Antibody variants against ribosomal silencing factor RsfS

The target is ribosomal silencing factor RsfS from the PVC group: MAIQPEQIAREAAAALDAKQAEDIRIYDVRGVSNLTDVTIVATGTSGPHLKALISEVQRRMKDLGVASYRTSGTPDSGWVVVDYVHVVVHVFSPEARDYYAIEKLWATATVIPLPQF

The starting antibody Fv, with heavy (H:) and light (L:) chains each numbered sequentially, is: VH: EVQLVESGAEVKKPGSSVKVSCKASGGSFSSSIFSWVRQAPGQGLEWMGRIYVFIDTTRYAQKFQGRVTITADESTSTAYMELSSLRSEDTAVYYCARLVRLSGRNIPAYWGQGTTVTVSS VL: QSALTQPASVSGSLGQSVTISCTGTSSDVGRYNTVSWYQQHPGKAPNLMIYDSYRFSGVSNRFSGSKSGNTASLTISGLQAEDEADYYCSSRAILTGLVFGGGTKLTVL

Predicted starting complex, target first:
Amino acid sequence: MAIQPEQIAREAAAALDAKQAEDIRIYDVRGVSNLTDVTIVATGTSGPHLKALISEVQRRMKDLGVASYRTSGTPDSGWVVVDYVHVVVHVFSPEARDYYAIEKLWATATVIPLPQF
Amino acid sequence: EVQLVESGAEVKKPGSSVKVSCKASGGSFSSSIFSWVRQAPGQGLEWMGRIYVFIDTTRYAQKFQGRVTITADESTSTAYMELSSLRSEDTAVYYCARLVRLSGRNIPAYWGQGTTVTVSS
Amino acid sequence: QSALTQPASVSGSLGQSVTISCTGTSSDVGRYNTVSWYQQHPGKAPNLMIYDSYRFSGVSNRFSGSKSGNTASLTISGLQAEDEADYYCSSRAILTGLVFGGGTKLTVL
């Protein structure tokens, strides 16, 4: 059974929503990036909140049998990335999201609507 | 039913402080997010700050940084906003608002009745 | 300080439609931000009407929201006397939290 990027993205977004992440966005980056198919961006209000967001994503992906390829960054740095190969999850502090502005790299990407949770 | 009841009107002298309470009922207080918004007479709405109760984290508007303190007491289900070093331009109605989770965002949806604070010189 | 620009007033006749605009920068209104709309009657707290393009619970389908470029719009169709109120847009500013427009007074003729 091949779990599709869309299902991974839906579950990651649901995890972020359950822990009350701010400003969750899902980008279809096919044709915009060679690195992955879907990116998810969300904001946490503090280091502990970023940790809670990431832990819930990781817990739900483990329950799905989806292993991360790599985790980068730290909650204290304000930017954590969990790479599931075809889906990459970014969580930011407000300051880091504003400063790095990585969503500008995906200015032409289709924004995937959030599912109803 | 979600309800927010604020403390009564206050008259204060310049240089003093005011602490407005916001008693919440309905829903889970520990998972709540509250904002404070004020409105001077004849003026628009001005966001002051917010508290995320579940992680005890606050964010303040830069204009009020250093003068405002927002807190929450889970045992009484009450949020508070304290504004110090009051000036006549702080005369306003002070609203608390409870944020609701809508489409992946936290949006002020339920509002208290407002607390009138008058700072007389 | 408001970074969102609204007209000071708009008017419309009973049964007609009006549109209230809310213009900001791309960091306030652009593709990455949700704009909300509040109705406020004199002496009352604001009421959430619209978030993004969706109506809040219990809000009449005469109210609709849209966004194009850096401008969000609130459209009220079938104007009724009780629609006479002040209307505020708001958006999330990444660093300052929440910002409100200056407000628009709707007069129903």
């Amino acid at each position: 059974m091949a779990i599709q990027p869309e299902q991974i993205a839906r579950e990651a977004a649901a995890a972020l929503d359950a822990k009350q992440a701010e400003d969750i966005r899902i980008y279809d980056v096919r044709g915009v990036s060679n690195l992955t198919d879907v990116t998810i961006v969300a904001t946490g209000t503090s280091g502990p909140h970023l940790k809670a967001l990431i832990s819930e994503v990781q817990r739900r992906m483990k329950d799905l049998g989806v292993a991360s390829y790599r985790t980068s960054g730290t909650p204290d740095s304000g930017w954590v990335v969990v790479d599931y190969v075809h889906v990459v999850v970014h969580v930011f502090s407000p300051e880091a999201r504003d400063y790095y502005a990585i969503e500008k790299l995906w200015a032409t990407a289709t924004v995937i609507p959030l599912p109803q949770f | 039913e979600v309800q927010l009841v604020e403390s009564g009107a206050e008259v204060k002298k310049p240089g003093s402080s005011v602490k407005v309470s916001c008693k919440a009922s309905g829903g889970s207080f520990s998972s709540s997010i509250f904002s404070w918004v004020r409105q001077a007479p004849g003026q628009g709405l001005e966001w002051m700050g917010r508290i995320y109760v579940f992680i005890d984290t606050t964010r303040y508007a830069q204009k009020f940084q250093g003068r405002v303190t927002i807190t929450a007491d889970e045992s009484t289900s009450t949020a508070y906003m304290e504004l110090s070093s009051l000036r006549s331009e702080d005369t306003a109605v002070y609203y608390c608002a409870r944020l609701v989770r809508l489409s992946g965002r936290n949006i002020p949806a339920y509002w208290g009745q407002g607390t009138t604070v008058t700072v007389s010189s | 300080q408001s970074a969102l620009t609204q007209p000071a007033s708009v008017s419309g006749s009973l049964g007609q439609s009006v549109t209230i605009s809310c213009t900001g920068t791309s960091s306030d209104v652009g593709r990455y931000n949700t704009v909300s709309w509040y109705q406020q009657h004199p002496g009352k707290a604001p009421n959430l009407m619209i978030y993004d393009s969706y109506r809040f619970s219990g809000v009449s389908n005469r109210f609709s929201g849209s966004k194009s470029g850096n401008t969000a719009s609130l459209t009220i169709s079938g104007l009724q006397a009780e629609d006479e109120a002040d209307y505020y847009c708001s958006s999330r500013a990444i660093l300052t939290g929440l910002v409100f427009g200056g407000g628009t007074k709707l007069t129903v003729l």

All structures and effects on binding here are predictions, obtained by scoring modelled interfaces rather than by measurement.

1. What does L:Y32W do in CDR-L1? The mutant is level with the starting design by the score, so the start remains the incumbent. Tryptophan keeps the backbone hydrogen bond to target Arg25 and the contact with Tyr27, and trades its contacts with target Glu103 for packing against Arg25. The gain and loss seem to cancel.

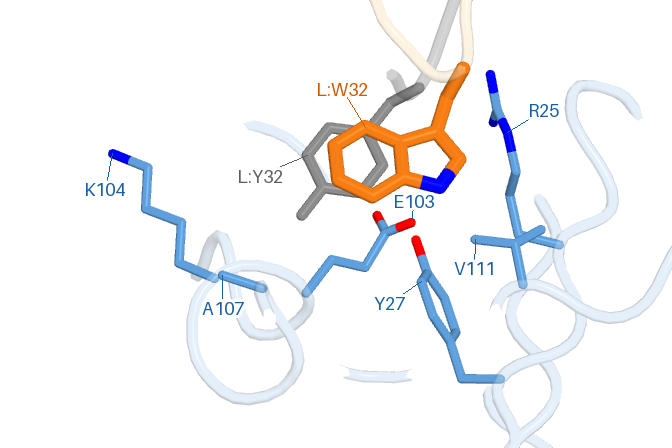
L:Y32W beside target Arg25, Tyr27 and Glu103, with the old side chain gray, the new one orange and target residues blue. Throughout, dashed lines are the polar contacts of just the one model drawn; the text follows the consensus of the predictions, so the two can differ.

2. How do H:I33V in CDR-H1 and L:L95N in CDR-L3 fare together? The pair is superior by the score and becomes the incumbent. H:Val33, like the isoleucine, only grazes target Gln20. Where L:Leu95 lies against target Glu95 and Asp98, asparagine rests on Pro94 and hydrogen bonds to Asp98 through its backbone. Elsewhere, H:Gly104 gains backbone bonds with target Asp23 and Ile24, while L:Arg92 loses its salt bridge to target Glu22. A polar residue may suit the acidic patch better than leucine, but neither replacement can be credited alone.

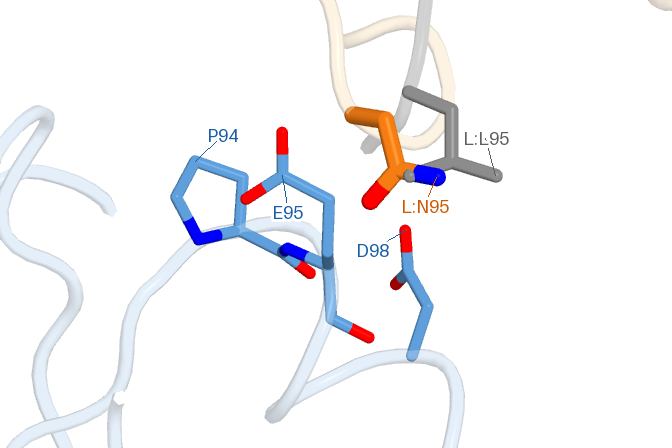
L:L95N beside target Pro94, Glu95 and Asp98.

3. What follows from H:G104H in CDR-H3? By the score it is inferior, and glycine stays. Glycine pairs its backbone with those of target Asp23 and Ile24, whereas histidine reaches target Asp17, Leu114, Pro115 and Phe117. Nearby, H:Asn106 loses contacts with target Glu22. The added side chain probably shifts the loop out of a close backbone fit.

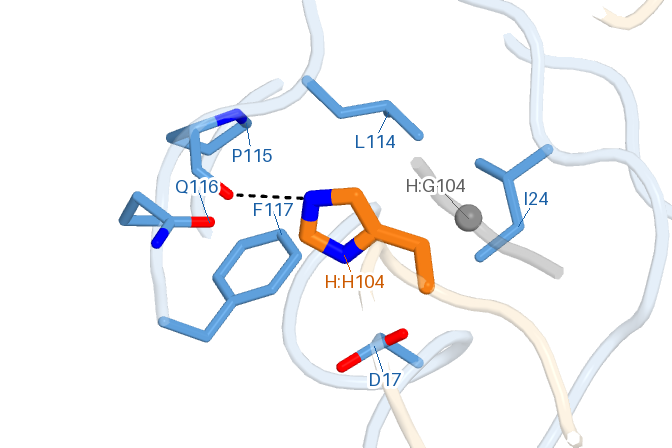
H:G104H among target Asp17, Ile24, Leu114, Pro115 and Phe117.

4. What is the effect of H:R101L in CDR-H3? This mutant is far inferior by the score and is dropped. Arginine forms a salt bridge with target Asp17, lies against Gln20 and hydrogen bonds to the backbone of Gln20 and Ala21. The mutant cannot be placed reliably on the target, so its contacts are unknown, but a leucine side chain can supply neither the charge nor the hydrogen bonds.

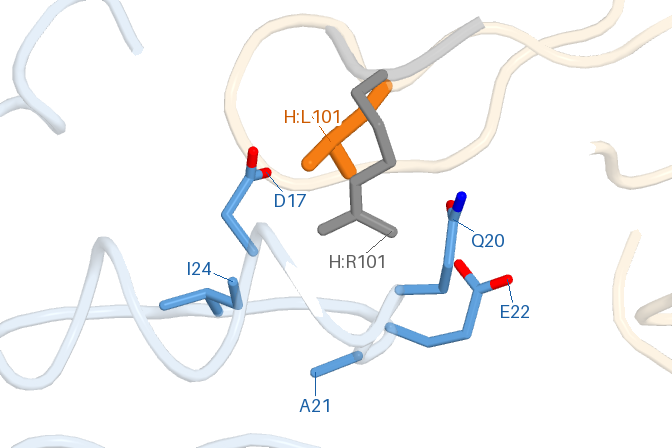
H:R101L laid onto the incumbent's pose, near target Asp17, Gln20 and Ala21.

5. How does H:F54W in CDR-H2 compare? It is superior by the score and is carried forward. Phenylalanine sits against target Gln20 and His49. Tryptophan keeps His49, extends to target Lys19 and Ala52, and hydrogen bonds to Gln20. Its larger ring and NH donor plausibly outweigh the loss of the bond from L:Asn95 to target Asp98.

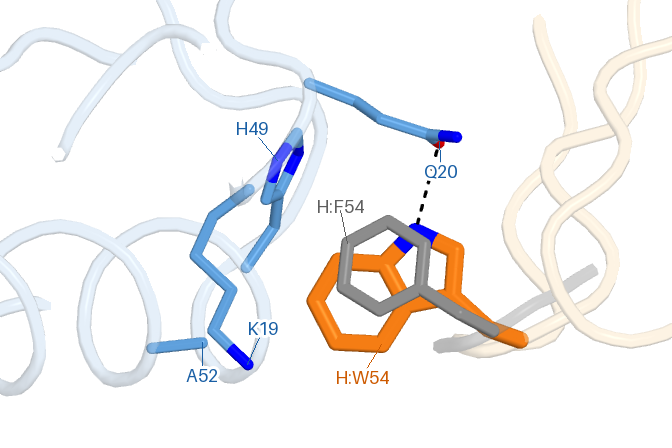
H:F54W beside target Lys19, Gln20, His49 and Ala52.

6. What comes of combining H:T57A in CDR-H2 with H:N106G in CDR-H3? The combination is inferior by the score, and neither is kept. Threonine touches target Thr45 and Ser46 and hydrogen bonds to the latter, while alanine hardly reaches them. H:Gly106 has a backbone bond to target Glu22 but lacks asparagine's side-chain bond and packing. Either loss of a small polar group could be responsible.

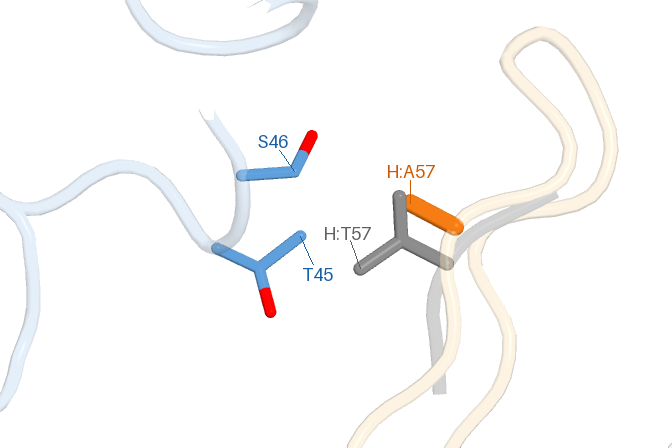
H:T57A beside target Thr45 and Ser46.

7. What happens with H:R101H and H:S103L, both in CDR-H3? The score places this mutant as far inferior, and the incumbent stands. Histidine hydrogen bonds to target Asp17 and the Ala21 backbone, but the salt bridge and the bond to the Gln20 backbone are gone. H:Leu103, like serine, only brushes target Leu114. The shorter, mostly neutral histidine is the likelier cause, though it is not tested alone.

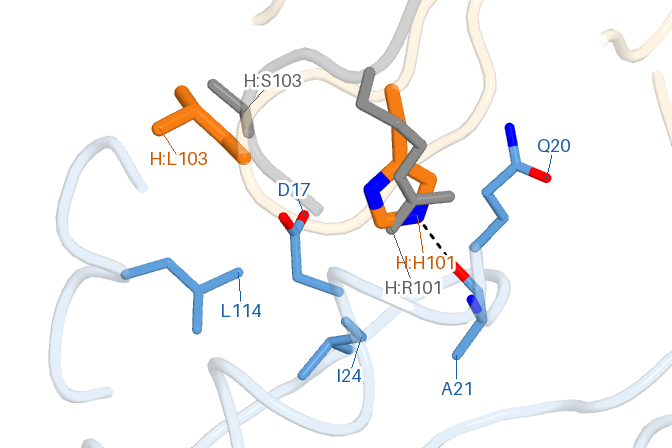
H:R101H and H:S103L near target Asp17, Gln20, Ala21 and Leu114.

8. Where does L:T96N in CDR-L3 leave the design? Superior by the score, this mutant becomes the incumbent. Asparagine retains threonine's contacts with target Thr43 and Pro94, and adds packing against Glu22 and a hydrogen bond to Asp23. Its amide appears to have the reach to donate to this acidic loop. In exchange, L:Arg31 gives up bonds to the backbone of target Trp106 and Ala107.

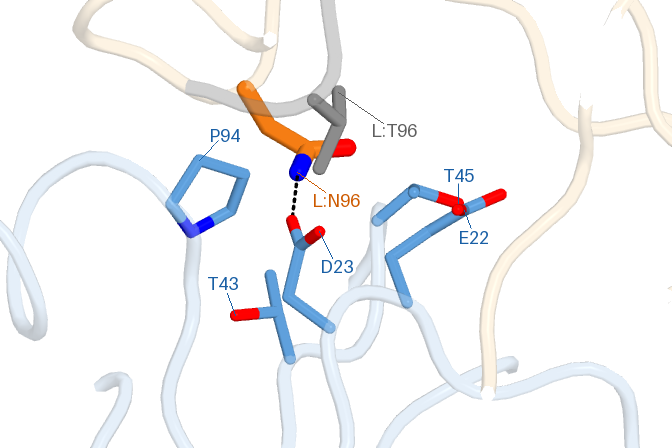
L:T96N among target Glu22, Asp23, Thr43 and Pro94.

9. What about H:S103M in CDR-H3 with L:Y32E in CDR-L1? Together they are inferior by the score and are set aside. H:Met103 stays at the fringe of the interface, as serine does. L:Tyr32 hydrogen bonds to target Asp98 and, through its backbone, to Arg25, while glutamate makes neither bond. A negative charge near target Asp98 and Glu103 may be unfavorable, but the two replacements are not separated.

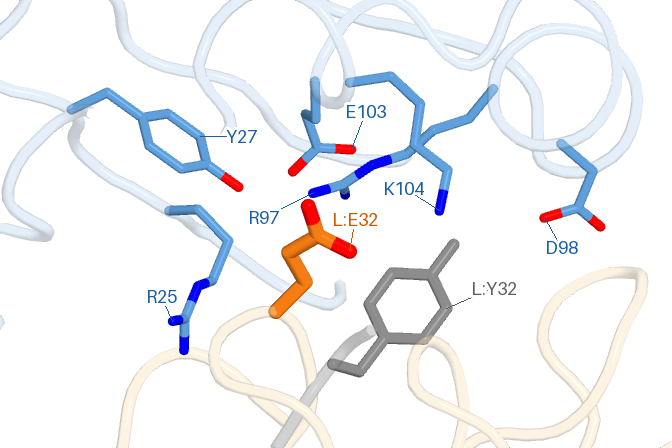
L:Y32E near target Arg25, Tyr27, Asp98 and Glu103.

10. How does the design respond to H:R101E in CDR-H3? It is far inferior by the score, so arginine remains. No dependable model of the complex emerges. Glutamate would face target Asp17 with a like charge and could not donate arginine's hydrogen bonds to the target backbone, which probably explains the result.

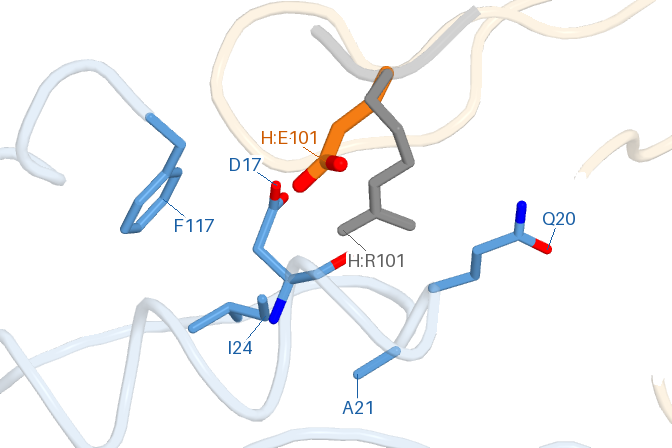
H:R101E laid onto the incumbent's pose, near target Asp17, Gln20 and Ala21.

11. What does H:R105Y bring to CDR-H3? The result is far inferior by the score and is not kept. Arginine only skims target Ala21, Glu22 and Asp23, whereas tyrosine presses against Asp23 and hydrogen bonds to target Arg25. However, H:Gly104, H:Asn106 and L:Asn96 lose hydrogen bonds to target Ile24, Glu22 and Asp23, respectively. The ring may unsettle its neighbors, and removing a positive charge near acidic residues may add to the cost.

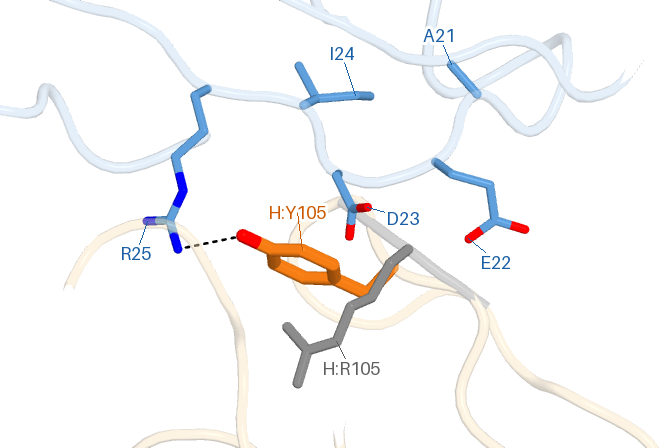
H:R105Y along target Ala21, Glu22, Asp23, Ile24 and Arg25.

12. How does H:Y52Q in CDR-H2 fare? The score is about unchanged, and tyrosine stays. Tyrosine hydrogen bonds to target Glu22 and lies against Glu22, Thr45 and His49. Glutamine instead bonds to target Gln20 and Thr45, apparently a comparable way to meet this polar surface.

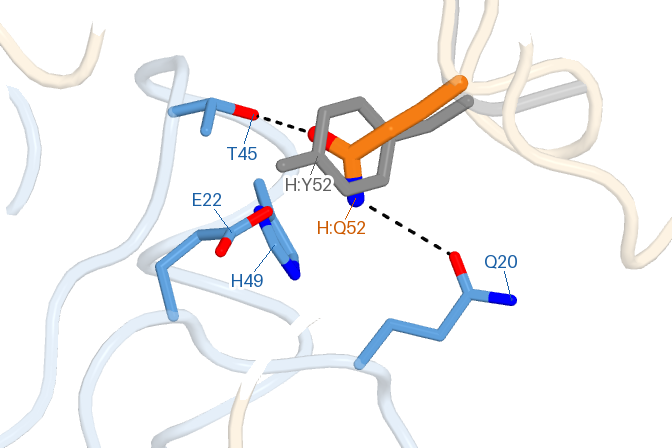
H:Y52Q among target Gln20, Glu22, Thr45 and His49.

13. What results from L:R92Y in CDR-L3? By the score the mutant is far inferior, leaving the incumbent in place. In the incumbent, arginine forms salt bridges with both target Glu22 and Asp23, while tyrosine offers only packing and a hydrogen bond to Glu22. Backbone bonds from H:Gly104, H:Asn106 and L:Asn95 also disappear. A neutral ring seems a poor substitute for a cation at this acidic pair.

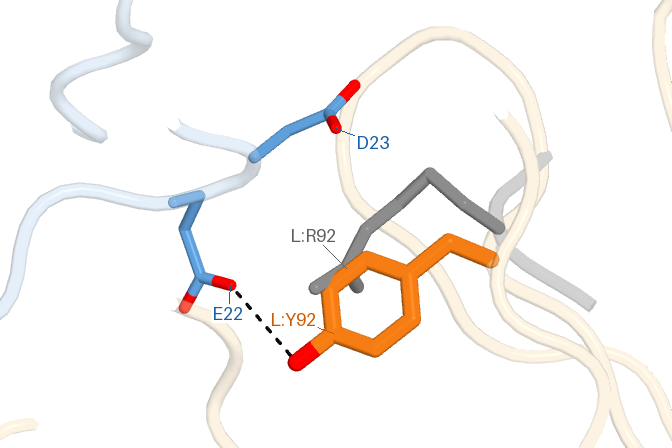
L:R92Y beside target Glu22 and Asp23.

14. And L:R92A at the same position? It is inferior by the score and is also dropped. Alanine loses both salt bridges and has no lasting contact with the target, and L:Asn96 lets go of target Glu22 and Asp23. Both replacements remove the charge, so the larger penalty for tyrosine may reflect its bulk disturbing nearby loops.

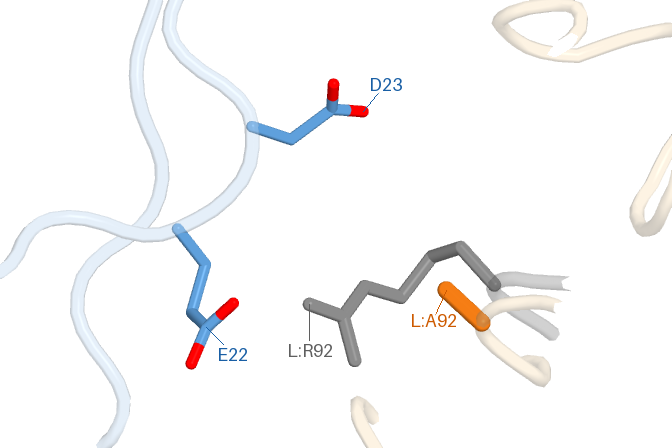
L:R92A beside target Glu22 and Asp23.

15. What do H:R101M in CDR-H3 and L:Y32E in CDR-L1 do jointly? They are far inferior by the score, and neither is retained. The modelled placement is too uncertain to read contacts from. Methionine is long but cannot form arginine's salt bridge with target Asp17, which fits the other replacements of H:Arg101, although L:Glu32 may contribute too.

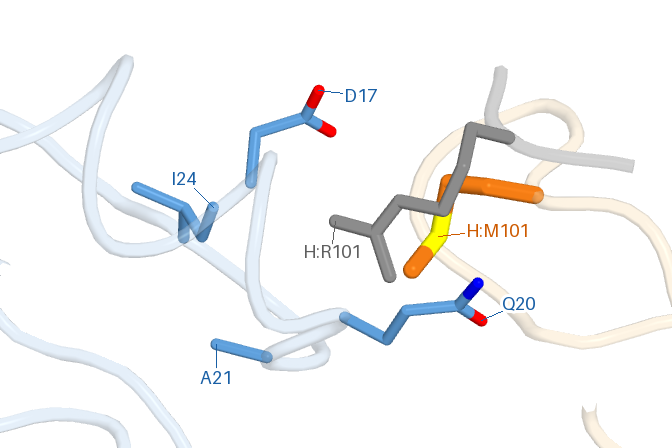
H:R101M near target Asp17, Gln20, Ala21 and Ile24.

16. How does L:I94R in CDR-L3 compare? It roughly ties with the incumbent by the score, so isoleucine stays. Isoleucine rests against target Asp98, whereas arginine scarcely meets it and forms no salt bridge despite the opposite charge. L:Asn96 loses its bond to target Asp23. The contacts do not explain why these losses cost nothing evident.

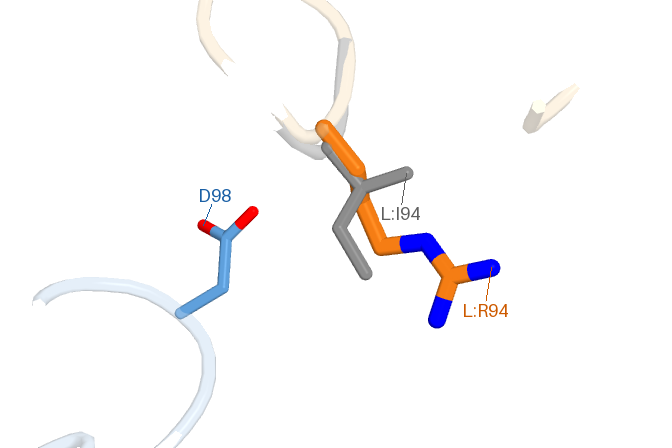
L:I94R beside target Asp98.

17. What does L:I94G do at that same site? This mutant is inferior by the score and is not adopted. Glycine also makes little contact with target Asp98, the same L:Asn96 bond is lost, and H:Arg59 comes away from target Thr45. Since arginine is tolerated, glycine's flexibility may matter more than the missing contact with Asp98.

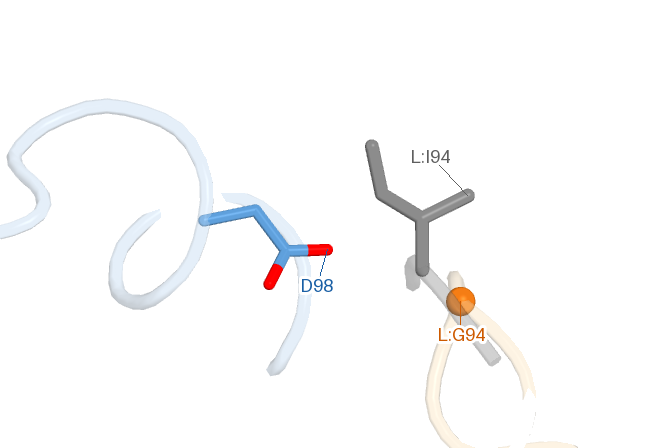
L:I94G beside target Asp98.

The best design overall carries H:I33V, H:F54W, L:L95N and L:T96N. It is far superior to the start by the score, and its interface is predicted with confidence.

Its sequence is: VH: EVQLVESGAEVKKPGSSVKVSCKASGGSFSSSVFSWVRQAPGQGLEWMGRIYVWIDTTRYAQKFQGRVTITADESTSTAYMELSSLRSEDTAVYYCARLVRLSGRNIPAYWGQGTTVTVSS VL: QSALTQPASVSGSLGQSVTISCTGTSSDVGRYNTVSWYQQHPGKAPNLMIYDSYRFSGVSNRFSGSKSGNTASLTISGLQAEDEADYYCSSRAINNGLVFGGGTKLTVL

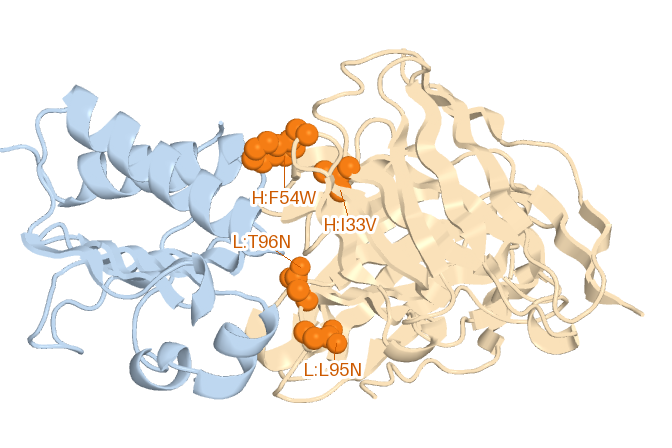
The whole final complex, with the target pale blue, the binder pale orange and side chains that differ from the start as orange spheres.

What, then, does this target want from a binder? The predictions chiefly favor positive charge and hydrogen-bond donors facing the target stretch from Asp17 to Asp23. H:Arg101 pairs with target Asp17 and the nearby backbone, and L:Arg92 with target Glu22 and Asp23. H:Arg105 is strongly preferred to tyrosine despite its slight direct contact, and H:Gly104 seems to leave room for the two backbones to meet.

Around that core, the predictions favor the broad ring of H:Trp54 against target Lys19, His49 and Ala52, and the amide of L:Asn96 beside target Asp23. Support for H:Val33 with L:Asn95, and for H:Thr57 with H:Asn106, comes only from paired replacements. There is some latitude at H:Tyr52, L:Tyr32 and L:Ile94, which accept glutamine, tryptophan and arginine, respectively.

The predictions disfavor replacing the three core arginines, adding bulk at H:Gly104, reducing L:Ile94 to glycine and, less certainly, putting an acid in place of L:Tyr32. New contacts appear to be worth little when they come at the expense of the core salt bridges or the backbone pairing.